# Mutating an antibody Fv against a glyoxalase-like domain

The target is a glyoxalase-like domain-containing protein from Actinomycetes.

Target sequence: MSAARFKDLCLDAADHQALADWWCAALGYVRHEGEAPGDPSGPVPIVDPAGRGPMIWLNPVPEPKTVKNRLHFDVDGDTGALLAAGATLVRARGGDISWDVLADPEGNEFCCFAPEDD

Starting design, with heavy chain (HC) and light chain (LC) each numbered sequentially: VH: EVQLVESGGGLVQPGGSLRLSCAASGFTFSSFNMNWVRQAPGKGLEWVSYINMLGGVIYYADSVKGRFTISRDNAKNSLYLQMNSLRAEDTAVYYCARQYVLALLLPDDDLNAYWGQGTLVTVSS VL: DIVMTQSPLSLPVTPGEPASISCRSSQSYDPEILKALLDWYLQKPGQSPQLLIYLGSKRASGVPDRFSGSGSGTDFTLKISRVEAEDVGVYYCMQALNVMTFGQGTRLEIK

Predicted complex (target, then binder):
């Protein structure tokens, strides 16, 4: 019996409201319903409406990101659509990697994988 | 109406400094990645620097790294370029350019790239 | 470093005749994404650059249908079916995979 279970993800953000909206658009997530209009300075939970992916909390912090994250998301997705949505390409697939490395609006790195074979 | 208005250009000696500003209006500035692009007299377009919509990613052309600093203030709808250690080859018209944006739910008209009118920087003894 | 190579660099055209401008990307990457990130701009004399074509082939708002963009892989073409006097200027291709990378420009002139 383990001492803990995986529960949720938390992503620190300087502009957590804007970043929450961006990831909702990118992932097809929605803000968690059922809460009264809350303190806009407090953490923002976003959820997969299909119930498959984890809840993510956008947690406000005053400092910007300054170094490469040691933990990042992996997503299955369309790199072209993410670039059109304002993601930044950090490293294109090819050579020794088969995925693209992208960054969100606050510079958080994530890997984007093309969909698997039919 | 989308507008981008550059300012802060002028005549400066080599080794000097200038700060360029770009005032944005008519769109949600914080939803756009922004660029500085320059054009030397009689020459083509040269990309200078990039900053994404919330400032988390910044890139510079090799020719300006360590000398130029891009920044944005989304509360003031403004983009900046601090230019230090200026050289004669930095003489150019500098444009503020909005990169087209979040295609997921935006109308086609919001996908257009827009450029300011430019501001002239002359670096000369 | 990514290089965008345009050809020709100078293009004199008789009014009413077609014109064609080539652009080649040095980037090796997914060809559909490379096309989706490919724009064409026109800089008329004394003006800022104006978007003509985006996503490799879509006309920007207000651009006449005599302008068309095409391409696949790393090779892209801007065509003007009938050149008019107002088409004079410098044409740039641009690809924004990481940063904006411009071609050298093609100066279109009426002869």
């Amino acid at each position: 019996m383990s001492a803990a279970r995986f529960k949720d993800l938390c992503l620190d953000a300087a502009d957590h409201q804007a970043l929450a909206d961006w990831w909702c658009a990118a992932l097809g997530y929605v803000r968690h319903e059922g809460e009264a209009p809350g303190d806009p300075s407090g953490p923002v939970p976003i959820v997969d409406p299909a119930g498959r992916g984890p809840m993510i909390w956008l947690n406000p912090v005053p400092e910007p990101k300054t170094v490469k994250n040691r933990l990042h998301f992996d997503v299955d997705g369309d790199t072209g659509a993410l670039l059109a949505a304002g993601a930044t390409l950090v490293r294109a697939r090819g050579g020794d990697i088969s995925w693209d490395v992208l960054a969100d609006p606050e510079g958080n790195e994530f890997c984007c994988f093309a969909p698997e074979d039919d | 109406e989308v507008q981008l208005v550059e300012s802060g250009g002028g005549l400066v000696q080599p080794g000097g400094s200038l700060r360029l500003s770009c005032a944005a209006s008519g769109f949600t500035f914080s939803s756009f990645n922004m660029n500085w692009v320059r054009q030397a007299p009689g020459k083509g377009l040269e990309w200078v620097s990039y900053i994404n919509m919330l400032g988390g990613v910044i890139y510079y052309a090799d020719s300006v790294k360590g000398r130029f600093t891009i920044s944005r203030d989304n509360a003031k709808n403004s983009l900046y370029l601090q230019m230090n250690s200026l050289r004669a080859e930095d003489t150019a018209v500098y444009y503020c350019a909005r990169q087209y944006v979040l295609a997921l739910l935006l109308p086609d008209d919001d996908l257009n790239a827009y450029w300011g009118q430019g501001t002239l920087v002359t670096v000369s003894s | 470093d990514i290089v965008m190579t345009q050809s020709p660099l100078s293009l004199p055209v008789t009014p009413g005749e077609p014109a064609s401008i080539s652009c080649r990307s040095s980037q090796s990457y997914d060809p559909e994404i490379l096309k989706a990130l490919l724009d064409w701009y026109l800089q008329k004399p004394g003006q800022s650059p104006q978007l003509l074509i985006y996503l490799g082939s879509k006309r920007a708002s207000g651009v006449p249908d005599r302008f068309s963009g095409s391409g696949s892989g790393t090779d892209f073409t801007l065509k003007i079916s009938r050149v008019e006097a107002e088409d004079v200027g410098v044409y740039y291709c641009m690809q924004a995979l990481n940063v904006m990378t411009f071609g050298q420009g093609t100066r279109l002139e009426i002869k």

Every structure and outcome here is a computed prediction, and none has been measured.

## 1. HC Asn33 to Tyr

HC Asn33, in CDR-H1, hydrogen bonds to the backbone of Gly86 in a target loop. With Tyr in its place, the binder is predicted to hold the target far more loosely than the starting design does.

The model cannot place this variant with confidence, so there are no new contacts to read. A short amide suits a close approach to backbone, and a large ring probably cannot reproduce it. Asn33 stays.

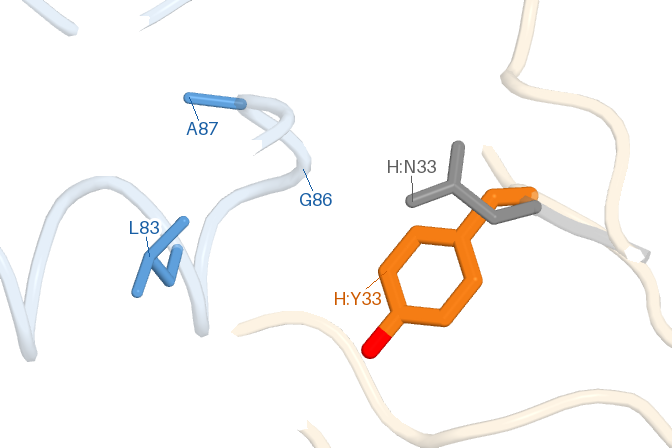
HC Asn33 to Tyr near target Leu83, Gly86 and Ala87, with the old side chain gray, the new one orange and target residues blue. These views use one predicted model apiece and draw its polar contacts as dashes; the text goes by what most predictions agree on, which may be fewer bonds.

## 2. HC Asn52 to Ser

In CDR-H2, HC Asn52 hydrogen bonds to the backbone of target Asp104 and Pro105 and rests against that proline. The Ser variant is a better predicted binder than the starting design.

Ser keeps both the bond and the packing with Pro105 but gives up the bond to Asp104. Its smaller side chain may let CDR-H2 settle more comfortably against this target loop. The mutation is carried forward, and this variant becomes the working design.

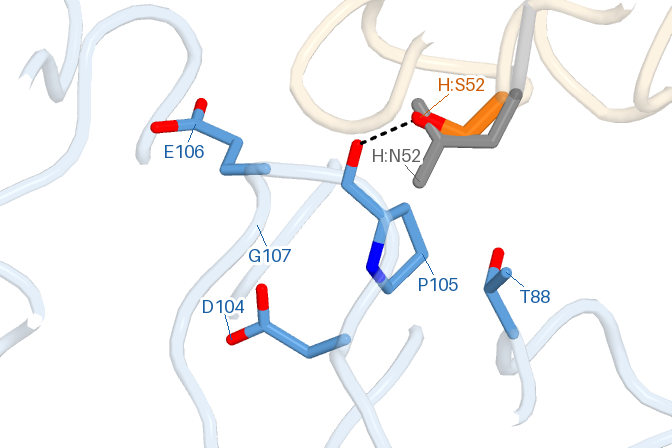
HC Asn52 to Ser, with target Thr88 and Asp104 through Gly107.

## 3. HC Gly56 to Met

HC Gly56, also in CDR-H2, makes a backbone-to-backbone hydrogen bond with target Pro105. The model says that Met here greatly weakens the interface.

No reliable pose emerges. Although a backbone bond needs no side chain, it does need the right geometry. Glycine fits tight spaces and adopts turns that other residues resist, and either property could matter here. The working design keeps Gly56.

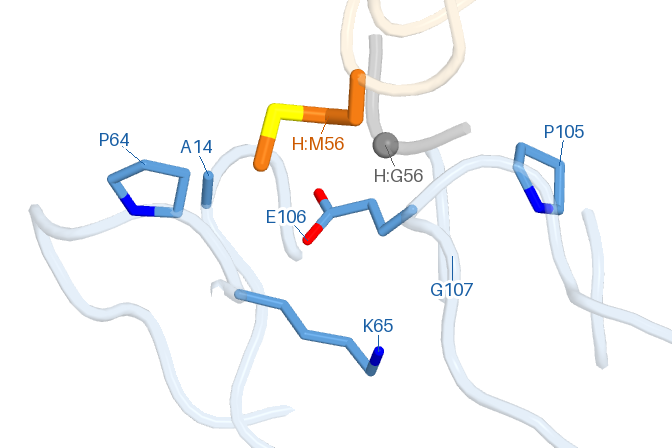
HC Gly56 to Met, with target Ala14, Pro64, Lys65, Pro105, Glu106 and Gly107.

## 4. HC Gly56 to Asn

The same glycine, bonded to the backbone of target Pro105, now becomes the smaller, polar Asn. The predicted call is a large reduction in binding.

The placement of the binder is again uncertain. Asn is often the best substitute for glycine in an unusual turn, so the result hints that there is little room for a side chain. The mutation is dropped.

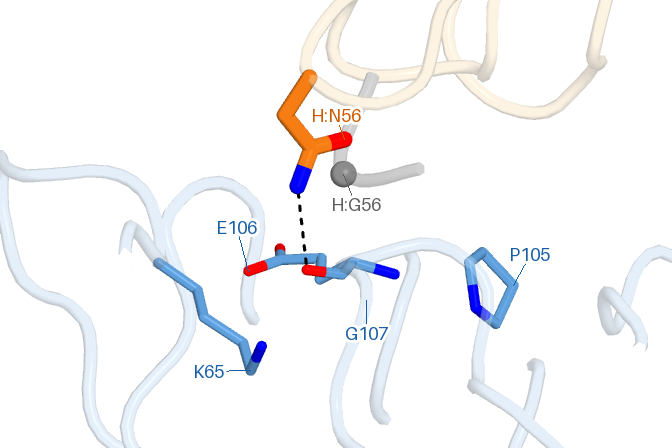
HC Gly56 to Asn, with target Lys65, Pro105, Glu106 and Gly107.

## 5. HC Leu102 to Pro

HC Leu102, in CDR-H3, lies against Ala84 on a target helix. After mutation to Pro, predicted binding is essentially unchanged.

Pro only grazes Ala84, which suggests that close packing from this position contributes little. With no gain, the working design retains Leu102.

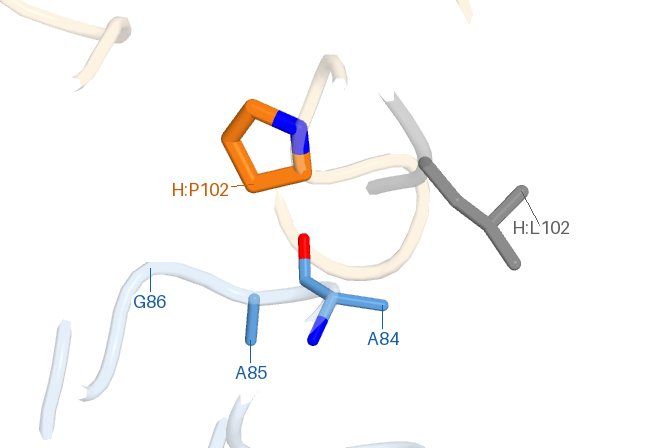
HC Leu102 to Pro, with the old binder laid onto the new pose, near target Ala84, Ala85 and Gly86.

## 6. HC Val57 to Leu

HC Val57, in CDR-H2, packs against Thr88 on a target strand. The Leu variant is predicted to have much lower affinity than the working design.

Leu keeps Thr88 and also reaches target Gly107, while elsewhere LC Leu37 loses contact with target Leu83. That distant change suggests the longer side chain nudges the whole binder out of position, though the lost contact need not itself be the cause. Val57 stays.

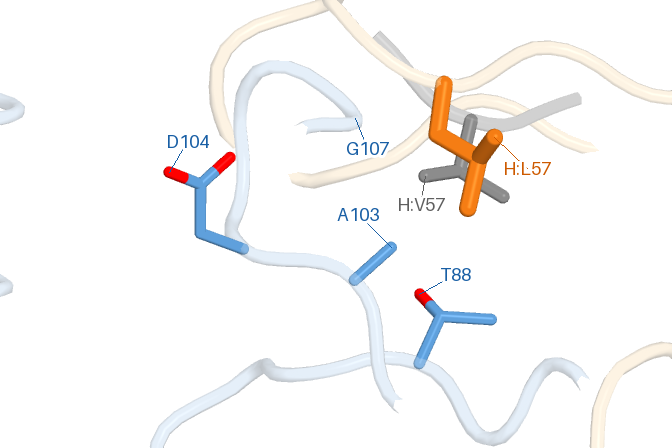
HC Val57 to Leu, with target Thr88, Ala103, Asp104 and Gly107.

## 7. HC Val57 to Ile

Ile preserves the branched shape with which HC Val57 meets target Thr88 and adds one carbon. The binder is predicted to hold on more loosely than the working design, though the loss is smaller than with Leu.

Ile touches target Thr88, Ala103 and Gly107, and LC Leu37 again parts from target Leu83. The space seems sized for Val, with the extra contacts reflecting crowding. This mutation is also dropped.

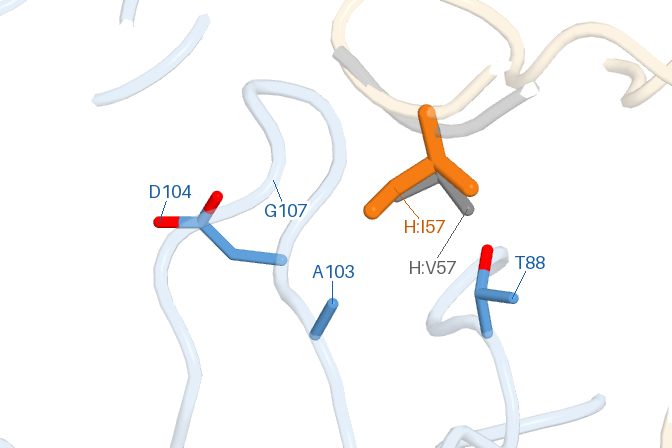
HC Val57 to Ile, with target Thr88, Ala103, Asp104 and Gly107.

## 8. HC Tyr59 to Asn

HC Tyr59, in CDR-H2, leans on target Thr88 and hydrogen bonds to the backbone of target Leu89. The Asn variant is predicted to be about as good a binder as the working design.

Asn barely reaches Thr88, and the bond to Leu89 disappears. These interactions evidently add little, perhaps because water can replace them at small cost. Tyr59 remains.

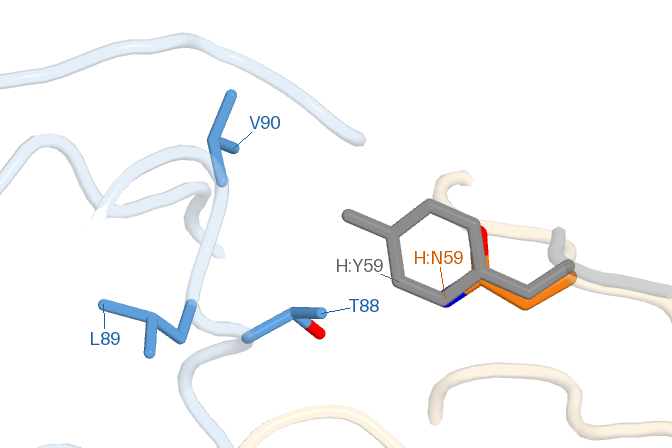
HC Tyr59 to Asn, with target Thr88, Leu89 and Val90.

## 9. HC Gly55 to His

HC Gly55, in CDR-H2, only brushes target Pro105. The model says that His here sharply weakens the interface.

His makes the same faint contact, so the contacts do not explain the loss. One possibility is that this glycine shapes the turn that presents its neighbours to the target. Gly55 is kept.

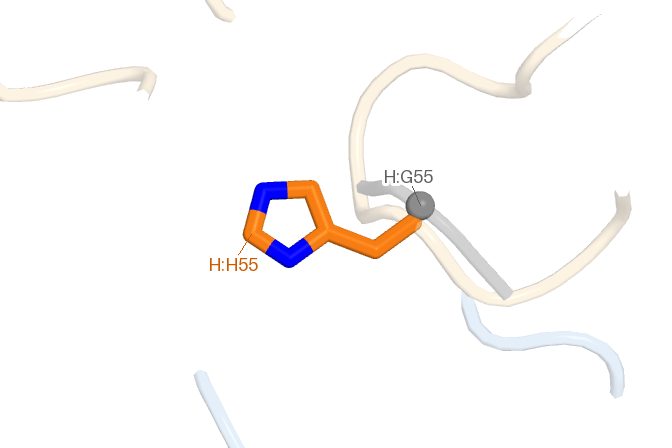
HC Gly55 to His, with no target residue close enough to be drawn.

## 10. LC Leu37 to Thr

LC Leu37, in CDR-L1, packs against Leu83 on the target helix. The predicted call for Thr is enhanced binding.

Thr makes no lasting contact with the target, so a new interaction at this position cannot account for the gain. A smaller residue may let the surrounding loops seat better. The result also argues against blaming the lost Leu83 contact in steps 6 and 7. LC Thr37 joins HC Ser52 in the working design.

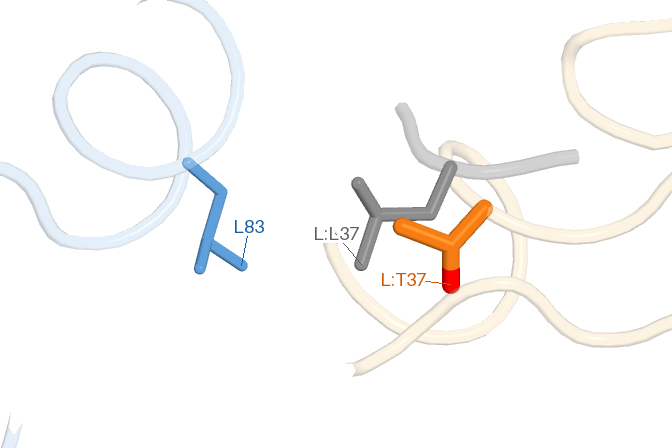
LC Leu37 to Thr, with target Leu83.

## 11. HC Gly56 to Lys

HC Gly56, still bonded to the backbone of target Pro105, now becomes the long, positively charged Lys. Predicted binding to the target is greatly reduced.

Once more the model finds no dependable pose. Hydrophobic, polar and charged replacements all behave alike, which points to a need for glycine's size or backbone freedom. Gly56 stays.

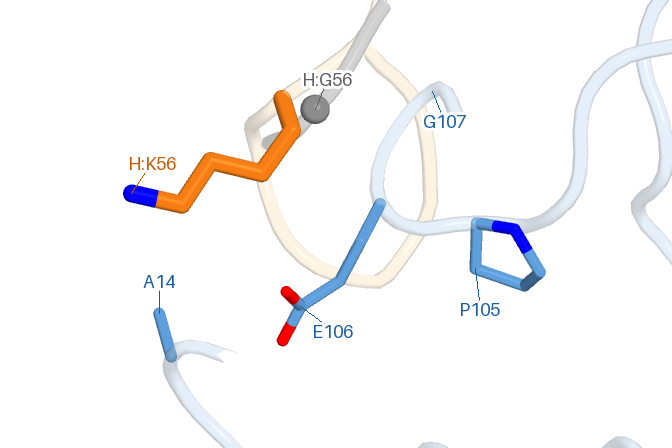
HC Gly56 to Lys, with target Ala14, Pro105, Glu106 and Gly107.

## 12. HC Val101 to Thr

HC Val101, in CDR-H3, sits against target Ala84. Thr, which swaps a methyl for a hydroxyl, is predicted to preserve affinity.

The new residue lightly touches target Ala84, Ala85 and Gly86. Its similar shape probably suffices, and the hydroxyl brings no evident benefit. The working design keeps Val101.

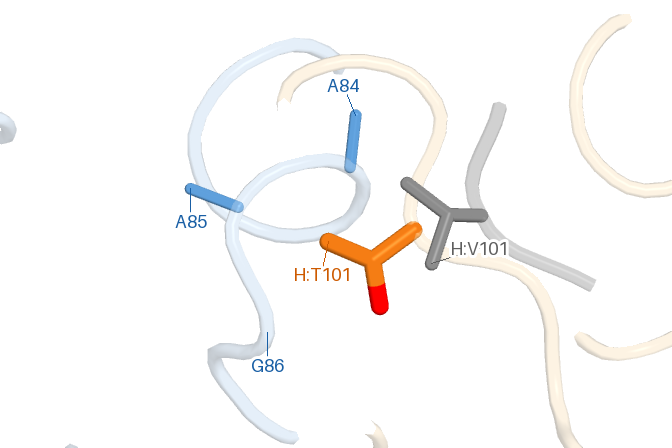
HC Val101 to Thr, with target Ala84, Ala85 and Gly86.

## 13. HC Leu102 to Val

In the current working design, HC Leu102 only skims target Ala84. After mutation to Val, the binder is predicted to hold the target more loosely.

Val actually packs more closely against Ala84, so lost contact is not the explanation. Since Pro was tolerated, albeit before LC Thr37 arrived, the cost may come from how branching next to the backbone affects CDR-H3. Leu102 is retained.

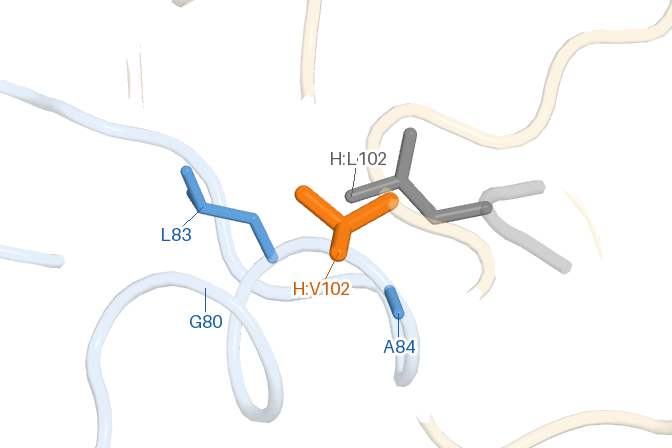
HC Leu102 to Val, with target Gly80, Leu83 and Ala84.

## 14. HC Asn33 to Leu

HC Asn33, hydrogen bonded to the backbone of target Gly86, becomes Leu, which is similar in shape but nonpolar. The variant is a worse predicted binder than the working design.

Leu just grazes target Gly86 and Thr88. LC Asn98 gains a hydrogen bond to the backbone of target Leu89, but this does not make up the difference. Both Leu and Tyr remove the amide, which suggests that its bond matters and that Tyr's bulk adds a further penalty. Asn33 stays.

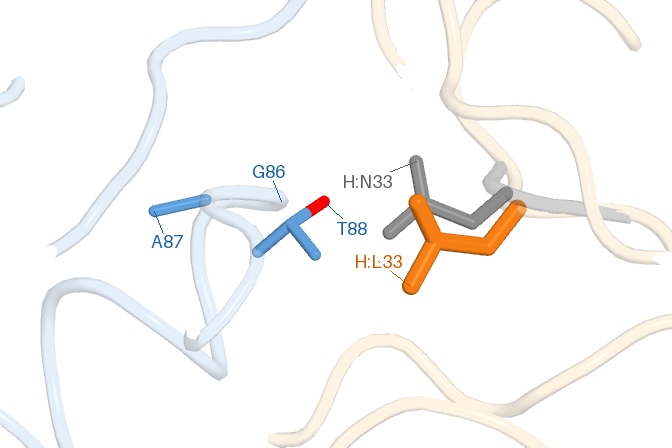
HC Asn33 to Leu, with target Gly86, Ala87 and Thr88.

## The final design

The best design overall carries HC Asn52 to Ser and LC Leu37 to Thr. It is predicted to bind far better than the starting design, and its interface is modelled with confidence.

Final sequence: VH: EVQLVESGGGLVQPGGSLRLSCAASGFTFSSFNMNWVRQAPGKGLEWVSYISMLGGVIYYADSVKGRFTISRDNAKNSLYLQMNSLRAEDTAVYYCARQYVLALLLPDDDLNAYWGQGTLVTVSS VL: DIVMTQSPLSLPVTPGEPASISCRSSQSYDPEILKATLDWYLQKPGQSPQLLIYLGSKRASGVPDRFSGSGSGTDFTLKISRVEAEDVGVYYCMQALNVMTFGQGTRLEIK

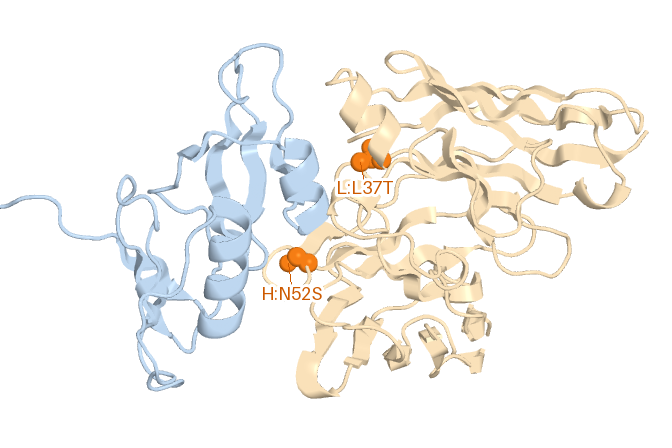
The whole final complex, with the target pale blue, the binder pale orange and the side chains that differ from the start as orange spheres.

## What the target wants from a binder

The predictions favor a compact CDR-H2 against the target's Pro105 loop and Thr88 strand: a small hydrogen-bonding Ser at HC 52, Gly at HC 55 and 56, and Val, rather than anything larger, at HC 57. They also favor Asn at HC 33, whose short amide meets the backbone of target Gly86. At LC 37, Thr is preferred to Leu even though it gives up contact with target Leu83.

Other modelled contacts go untested by mutation. HC Tyr50 hydrogen bonds to target Thr88, HC Met53 and Leu54 pack around target Pro105, and HC Leu105 covers target Ala84 and Ala85. LC Tyr29 hydrogen bonds to target Arg93 and Asp100, and LC Asp30 forms a salt bridge with that arginine. LC Ile33 rests on target Thr79 and Gly80, and LC Leu97 and Asn98 on target Leu89.

There is some latitude for Asn at HC 59, Thr at HC 101 and Pro at HC 102, though Val at HC 102 is disfavored. Above all, the predictions argue against adding bulk to the CDR-H2 turn, replacing the amide at HC 33, or assuming that more contact means tighter binding.